The target is a DUF721 domain-containing protein from a Saprospiraceae bacterium. Its binding site combines a helical surface, where hydrophobic side chains lie beside basic ones, with a neighbouring polar patch of strands and loops.

Target sequence: MKRQNDQHIGAILGELVQQRKLKHKLYVKKVQSYWCEAMGPMIAEGTRNIEIQRQVLCLSVPSSTLRQELNLCRQEIIEKLNAHLGESYLKDLRFV

Starting design, an 88-residue minibinder: PSAAARARRRRRERRLLRFLARVLRRFYRAADARGIPGRRAFDAIKEELADIIDDRLSGDDDDDDEELSEDEMVRRLERRAREFLAAR

Co-folded model of the target and the binder:
């Protein structure tokens, strides 16, 4: 009985990990494809990379002036992107 | 990412899965002792498990492989399950 539970637990965990990896990959692509529409072409051109780590939006933005502007709108950006994703997935943003 | 970085991620993932399997075996044993069907017990904690997995898998540069306490994690899942089931 316990060996059969181990097999089921391993399968459940493996499936869950794959589902989470897929969801993460899809959500990164959704944010990347939406970014220009959400923020406008000037901000999109100023953004070199967009990733999500531990539900934190990670932006590569070389301009310190643009980073300051985006930081002032931090919560609005998070809310807009989460609305596009359909859930409160993103918790925060940071610059990398 | 480099081949070494990918190898480190895979090793971390395997360690996490082995750890969570031990935690879940203990969690399900306790749930069974209380007469909670395994599927219902899993439903009560699956979001917490997903959060743990998201936290540990998405950070390539997060190599704080902190020591995870089996006892503490079991208690964390049991607390989450109680909250979930009590919300009915």

The binder starts with two helices against the site and a loop following the second. Each round mutates the current lead, the best design so far. All structures and effects on binding here are computer predictions rather than measurements.

## Round 1: R56T

Q: Binder Arg56, in helix 2, has no steady target contact. In the model, does R56T tighten or loosen the complex?

A: It loosens the modelled complex and is dropped. Thr56 also makes no contact. Binder Ser58 now packs against target Arg54, but binder Asp55 loses its backbone hydrogen bond to that arginine, suggesting an indirect cost.

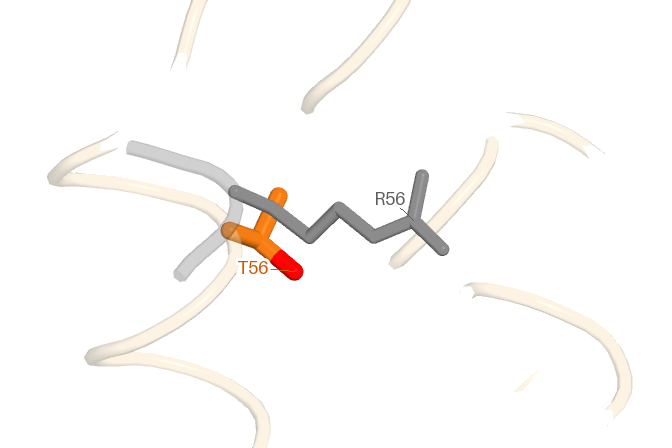
R56T, with no target residue close enough to draw; close-ups show old side chains gray, new ones orange and target residues blue. The close-ups each come from a single predicted structure, whose polar contacts are dashed; only those that persist from model to model count as bonds in the text.

## Round 2: D55E, R56Q

Q: Binder Asp55 forms a salt bridge and a backbone hydrogen bond with target Arg54, while Arg56 is free. With only D55E and R56Q changed, would predicted binding remain the same?

A: Yes, about the same, so the lead stays. Glu55 only grazes target Arg54 and Gln56 remains free. The original salt bridge appears dispensable.

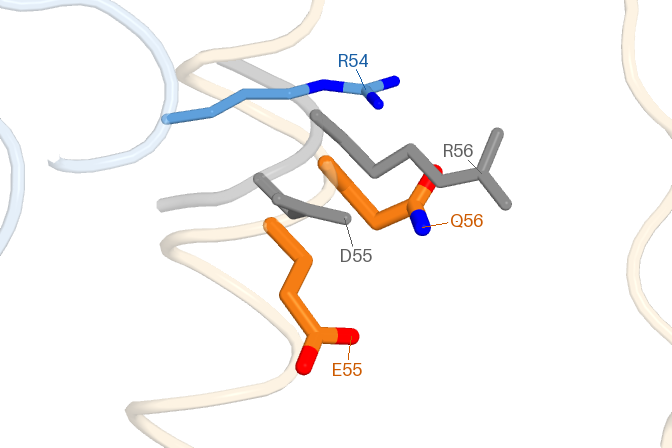
D55E and R56Q with target Arg54.

## Round 3: A21Y, D51S, D54A

Q: Binder Ala21, in helix 1, brushes target Ile9 and Leu13. In helix 2, Asp51 is free and Asp54 pairs with target Arg20. How is predicted binding affected by A21Y, D51S and D54A?

A: Very negatively; no reliable complex emerges, and the set is discarded. Tyrosine may crowd the helical surface, and alanine cannot form the salt bridge, but their effects cannot be separated.

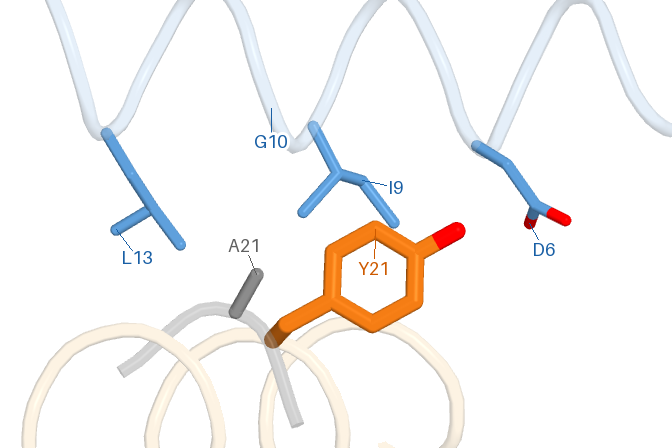
A21Y with target Asp6, Ile9, Gly10 and Leu13.

## Round 4: S58G, E66L

Q: In the binder's loop, Ser58 rests on target Gln53 and hydrogen-bonds to the backbone of target Arg54. Glu66 is free. Do S58G and E66L enhance predicted binding?

A: Yes, and both enter the current lead. Gly58 lightly touches target Ile52, Gln53 and Arg54, Leu66 has no steady partner, and binder Leu57 gains packing against target Arg20. Glycine may let the loop settle better, though neither mutation is tested alone.

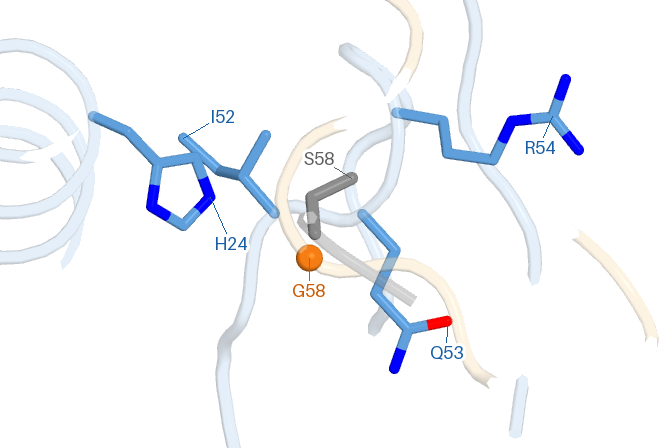
S58G with target His24, Ile52, Gln53 and Arg54.

## Round 5: E67A

Q: Binder Glu67, in the loop, has no steady contact. Would E67A make the modelled complex more or less stable?

A: About equally stable, and it is not kept. Ala67 is also free, so this charge seems to matter little here.

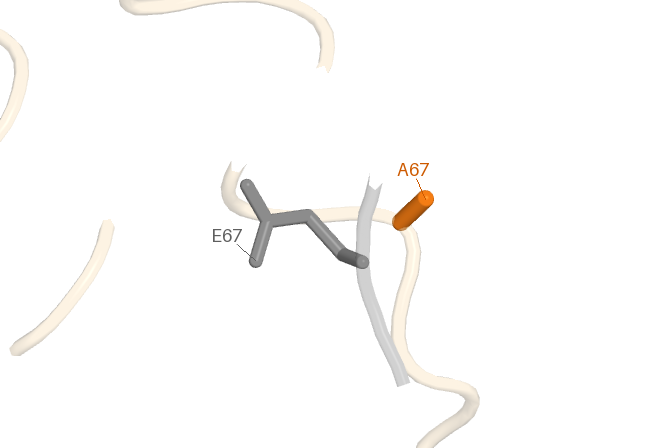
E67A, with the old binder laid onto the new pose and no target residue close enough to draw.

## Round 6: L20N, R56D

Q: Binder Leu20, in helix 1, packs against target Leu13. Binder Arg56 now lies near the like-charged target Arg54. Would you expect L20N and R56D to loosen the binder's hold?

A: Yes, the predicted hold loosens greatly, and both are dropped. Asn20 still meets target Leu13, while Asp56 only skims target Arg54. A polar amide against a hydrophobic side chain is a plausible cost, though Asp56 may contribute.

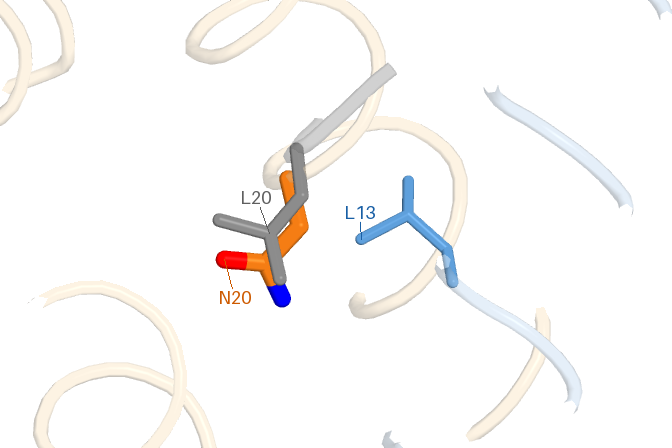
L20N with target Leu13.

## Round 7: I53L, D54N

Q: In helix 2, binder Ile53 sits against target Leu16, Val17 and Arg20. Binder Asp54 forms a salt bridge with target Arg20 and touches target Gln55. Do I53L and D54N tighten or loosen the modelled complex?

A: They loosen it drastically, leaving no dependable placement, so the lead stays. Both look conservative, but leucine branches differently and asparagine lacks the charge. Either could be responsible.

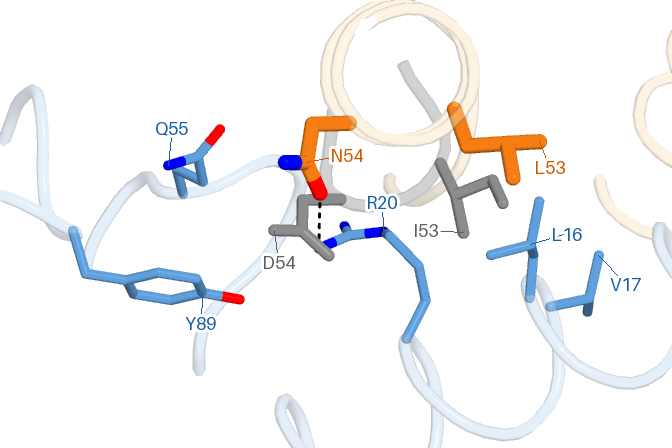
I53L and D54N with target Leu16, Val17, Arg20, Gln55 and Tyr89.

## Round 8: D55K, L57N

Q: Binder Asp55 now pairs with target Lys91, and its backbone bonds to target Arg54 and Gln55. Binder Leu57 lies against target Arg20 and Lys21 and shares a backbone bond with target Arg54. With D55K and L57N, would predicted binding remain the same?

A: No, it would decrease, and neither is kept. Lys55 makes only glancing contacts. Asn57 keeps the backbone bond, touches target His24 and hydrogen-bonds to the backbone of target Arg20. Lysine probably suits this basic patch poorly, and losing leucine's packing may add to the cost.

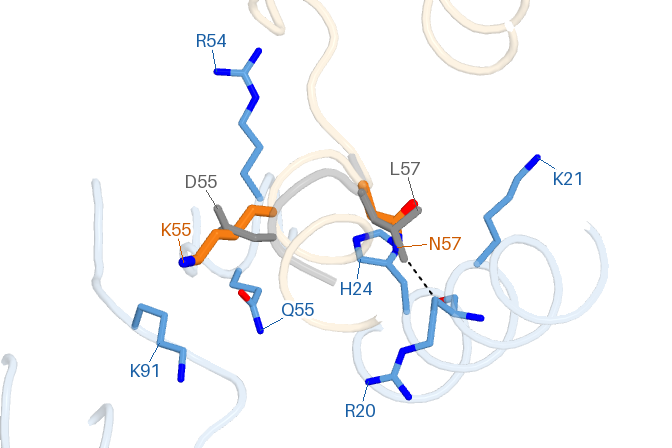
L57N and D55K with target Arg20, Lys21, His24, Arg54, Gln55 and Lys91.

## Round 9: G38H, D55Q, D61G

Q: Binder Gly38 in helix 2 and Asp61 in the loop are free, while Asp55 bonds to target Arg54, Gln55 and Lys91. How do G38H, D55Q and D61G affect predicted binding?

A: Positively, and all three carry forward. His38 brushes target Asn5, binder Gln55 packs and hydrogen-bonds with target Gln55, and the Gly61 backbone bonds to target Gln53 and Arg54. Binder Asp51 also gains a bond to target Gln55. This polar network may outweigh the lost salt bridge and reduced packing by binder Leu57.

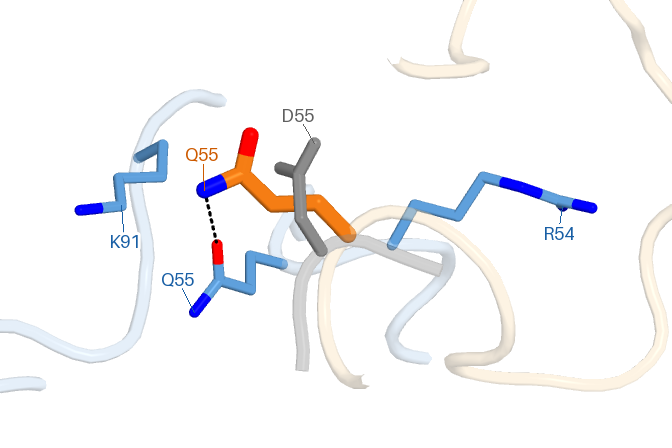
D55Q with target Arg54, Gln55 and Lys91.

## Round 10: R56T, E67A

Q: Binder Arg56 now bonds through its backbone to target Arg54, which binder Glu67 just touches. Does the R56T, E67A variant enhance predicted binding?

A: Yes, and it becomes the current lead. Both contacts persist, and binder Asp54 gains a hydrogen bond to target Gln55. Neither mutation helped alone earlier, so the gain may depend on their pairing or on the altered surroundings.

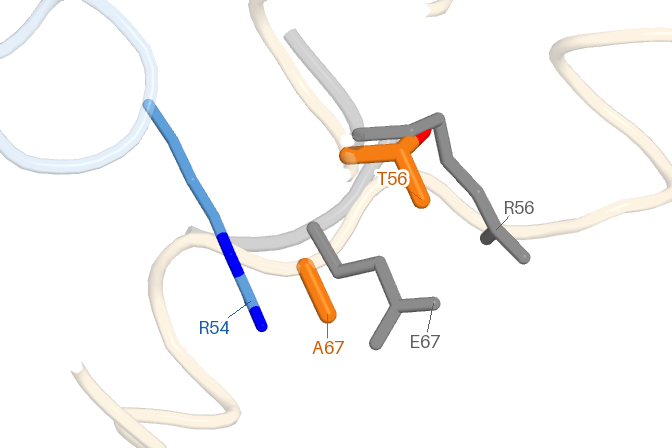
R56T and E67A with target Arg54.

## Round 11: R12Q, R29D

Q: In helix 1, binder Arg12 lies near target Arg54, and binder Arg29 near target Lys2. Would R12Q and R29D make the modelled complex more or less stable?

A: About equally stable, so the lead stays. Gln12 grazes target Arg54 and Asp29 has no partner. These like-charge pairs probably cost little.

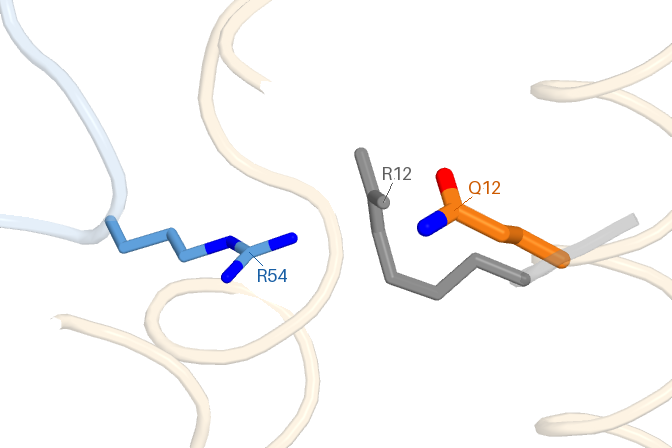
R12Q with target Arg54.

## Round 12: K46M, L57F

Q: In helix 2, binder Lys46 packs against target Leu16, and Leu57 now only brushes target Val17. Would you expect K46M and L57F to loosen the hold?

A: Yes, it loosens in the model, and both are dropped. Phe57 packs against target Val17, but Met46 loses contact. Binder Leu20 and Leu49 also lose their packing on target Leu13 and Leu16, respectively. The larger ring may nudge the helices out of place.

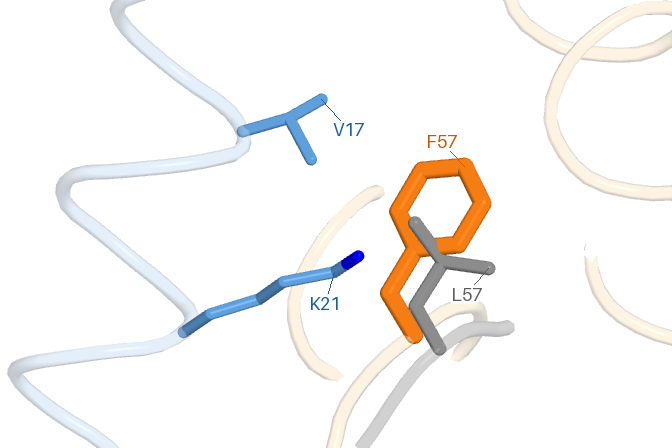
L57F with target Val17 and Lys21.

## Round 13: Q55L, L66D

Q: Binder Gln55 hydrogen-bonds to target Gln55, and binder Leu66 now nestles against target Gln53, Arg54, Val56 and Arg94. Do Q55L and L66D tighten or loosen the modelled complex?

A: They loosen it and are set aside. Leu55 bonds only through its backbone, to target Arg54, which Asp66 hardly touches. The swaps remove a side-chain hydrogen bond and hydrophobic packing, and either loss could matter.

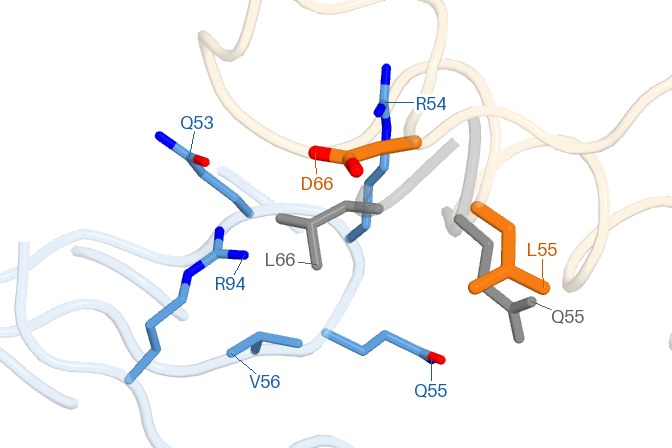
Q55L and L66D with target Gln53, Arg54, Gln55, Val56 and Arg94.

## Round 14: G58E

Q: Binder Gly58 shares a backbone-to-backbone hydrogen bond with target Arg54. If G58E were the only difference, would predicted binding remain the same?

A: No, it would fall sharply, so glycine stays. Glu58 rests on target His24 and loses the backbone bond, while binder Asp51, Asp54 and Gln55 each lose a contact with target Gln55. A side chain here seems to displace the loop and its neighbours.

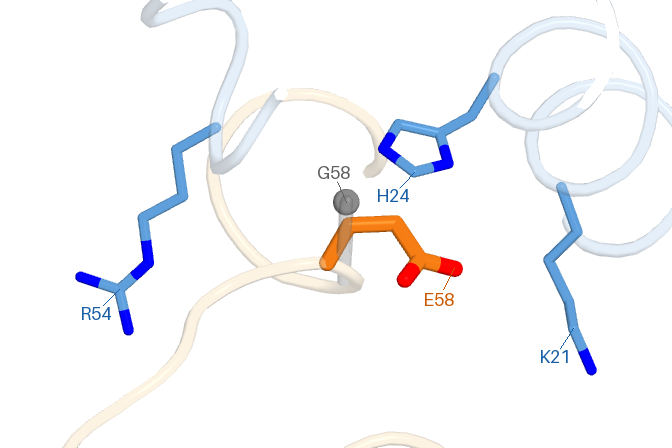
G58E with target Lys21, His24 and Arg54.

## Round 15: Q55E

Q: Binder Gln55 packs and hydrogen-bonds with target Gln55. How does Q55E affect predicted binding?

A: Negatively, and it is dropped. Glu55 only skims target Arg54 and Gln55, and binder Asp51 and Asp54 lose their bonds to the latter. Glutamate has a similar shape but cannot donate a side-chain hydrogen bond, which may unravel the network.

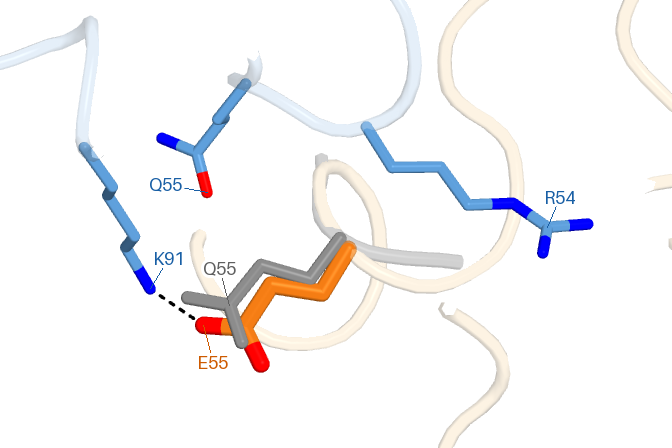
Q55E with target Arg54, Gln55 and Lys91.

## Round 16: E13R, G58D, G61D

Q: Binder Glu13, in helix 1, forms a salt bridge with target Lys21. The backbones of binder Gly58 and Gly61 bond to target Arg54 and Gln53, respectively. Do E13R, G58D and G61D enhance predicted binding?

A: No, they diminish it, and the lead stays. Arg13 touches target Val17 but puts a positive charge beside target Lys21. Asp58 packs against target Arg54 and bonds to its backbone, while Asp61 loses contact. Binder Gly59 and Asp60 lose backbone bonds too, so repulsion and loop distortion may both contribute.

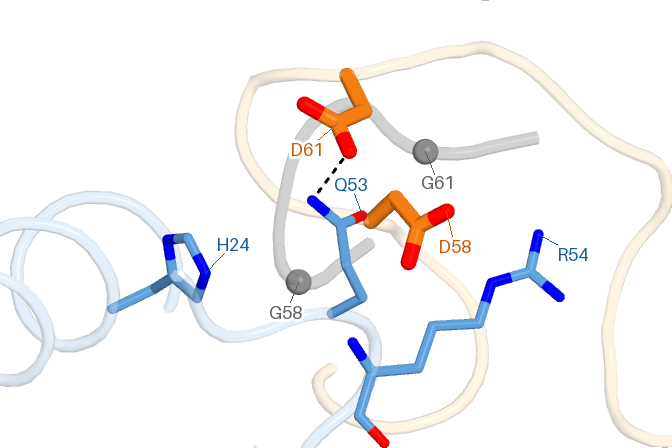
G58D and G61D with target His24, Gln53 and Arg54.

## Round 17: D51E

Q: Binder Asp51, in helix 2, hydrogen-bonds to target Gln55. Would D51E make the modelled complex more or less stable?

A: More stable, and it joins the current lead. Glu51 keeps that bond and adds a salt bridge to target Lys91, while binder Leu57 packs against target Val17. The extra methylene probably lets the acid reach both partners.

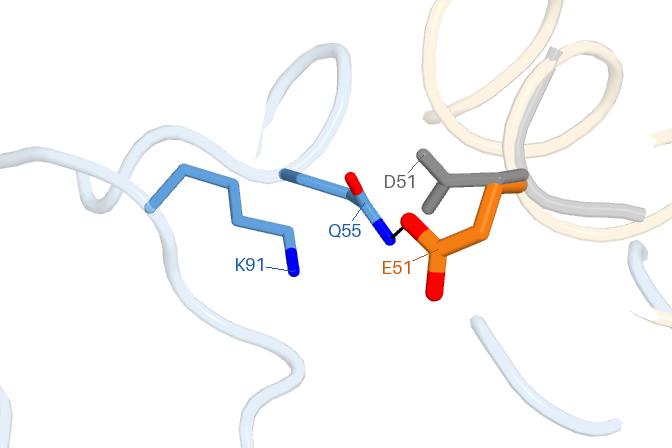
D51E with target Gln55 and Lys91.

## Round 18: G58E

Q: With Glu51 in place, binder Gly58 still shares its backbone bond with target Arg54. Would you expect G58E to loosen the hold?

A: Yes, the predicted hold loosens, and glycine stays. Glu58 keeps the bond this time and touches target Lys21 and His24. However, binder Gly59 loses its bond to target His24, and binder Asp63 its salt bridge to target Arg94. Again the side chain seems to disturb its surroundings.

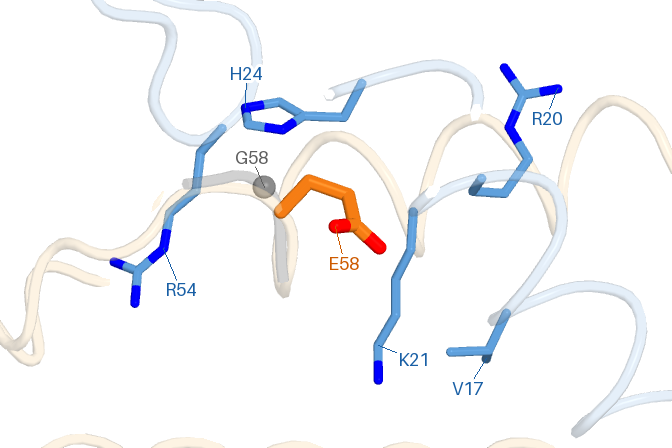
G58E with target Val17, Arg20, Lys21, His24 and Arg54.

## Round 19: F42M, I53E

Q: In helix 2, binder Phe42 packs against target Ile12, and Ile53 against target Leu16, Val17 and Arg20. Do F42M and I53E tighten or loosen the modelled complex?

A: They loosen it severely, with no trustworthy arrangement found, and are discarded. Burying a charge at position 53 is a likely cause, though losing the aromatic ring may also count.

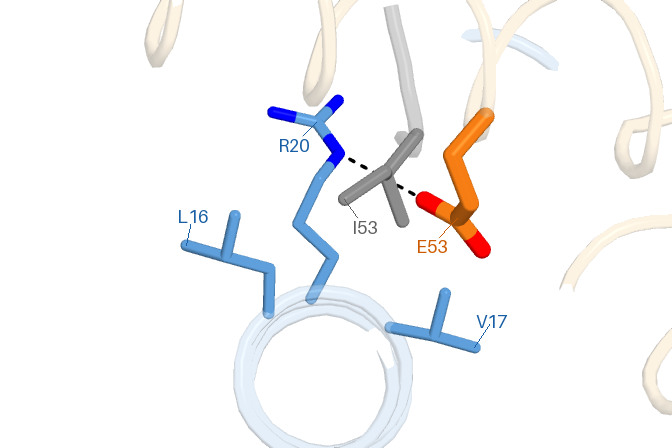
I53E with target Leu16, Val17 and Arg20.

## What this target wants

The best design is the lead from round 17, carrying G38H, D51E, D55Q, R56T, S58G, D61G, E66L and E67A. Its interface is confidently modelled, and it is predicted to bind far better than the start.

Final design: PSAAARARRRRRERRLLRFLARVLRRFYRAADARGIPHRRAFDAIKEELAEIIDQTLGGDGDDDDLALSEDEMVRRLERRAREFLAAR

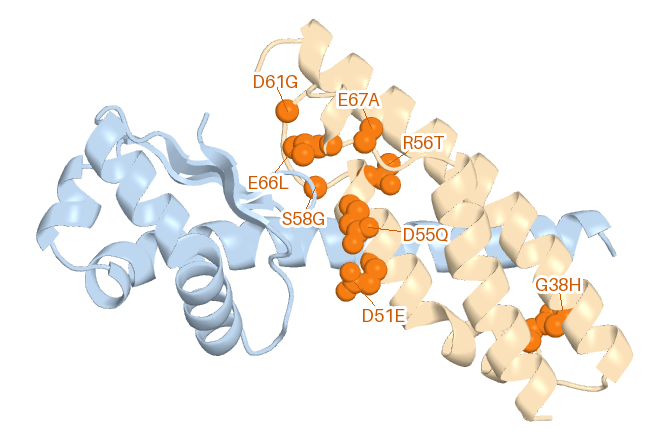
The final complex, with the target pale blue, the binder pale orange and side chains that differ from the start as orange spheres.

The predictions favor hydrophobic side chains at binder positions 17, 20, 24, 28, 42, 49, 53 and 57, covering target Ile9, Ile12, Leu13, Leu16 and Val17. Around them, binder Glu13, Arg25 and Asp54 complement target Lys21, Asp6 and Arg20, respectively.

At the polar patch, they favor a glutamate at binder position 51 to reach target Gln55 and Lys91, and a glutamine at binder position 55 to bond with target Gln55. In the binder's loop, glycines at 58 and 61 make backbone bonds to target Arg54 and Gln53, Asp63 pairs with target Arg94, and Leu66 supplies packing.

The clearest things to avoid are glutamates at binder positions 55 and 58, each predicted to weaken binding on its own in the improved designs. Combined mutations also argue, less directly, against polar residues at binder position 20, extra bulk at 21 or 57, replacing Ile53, and removing the charge of Asp54.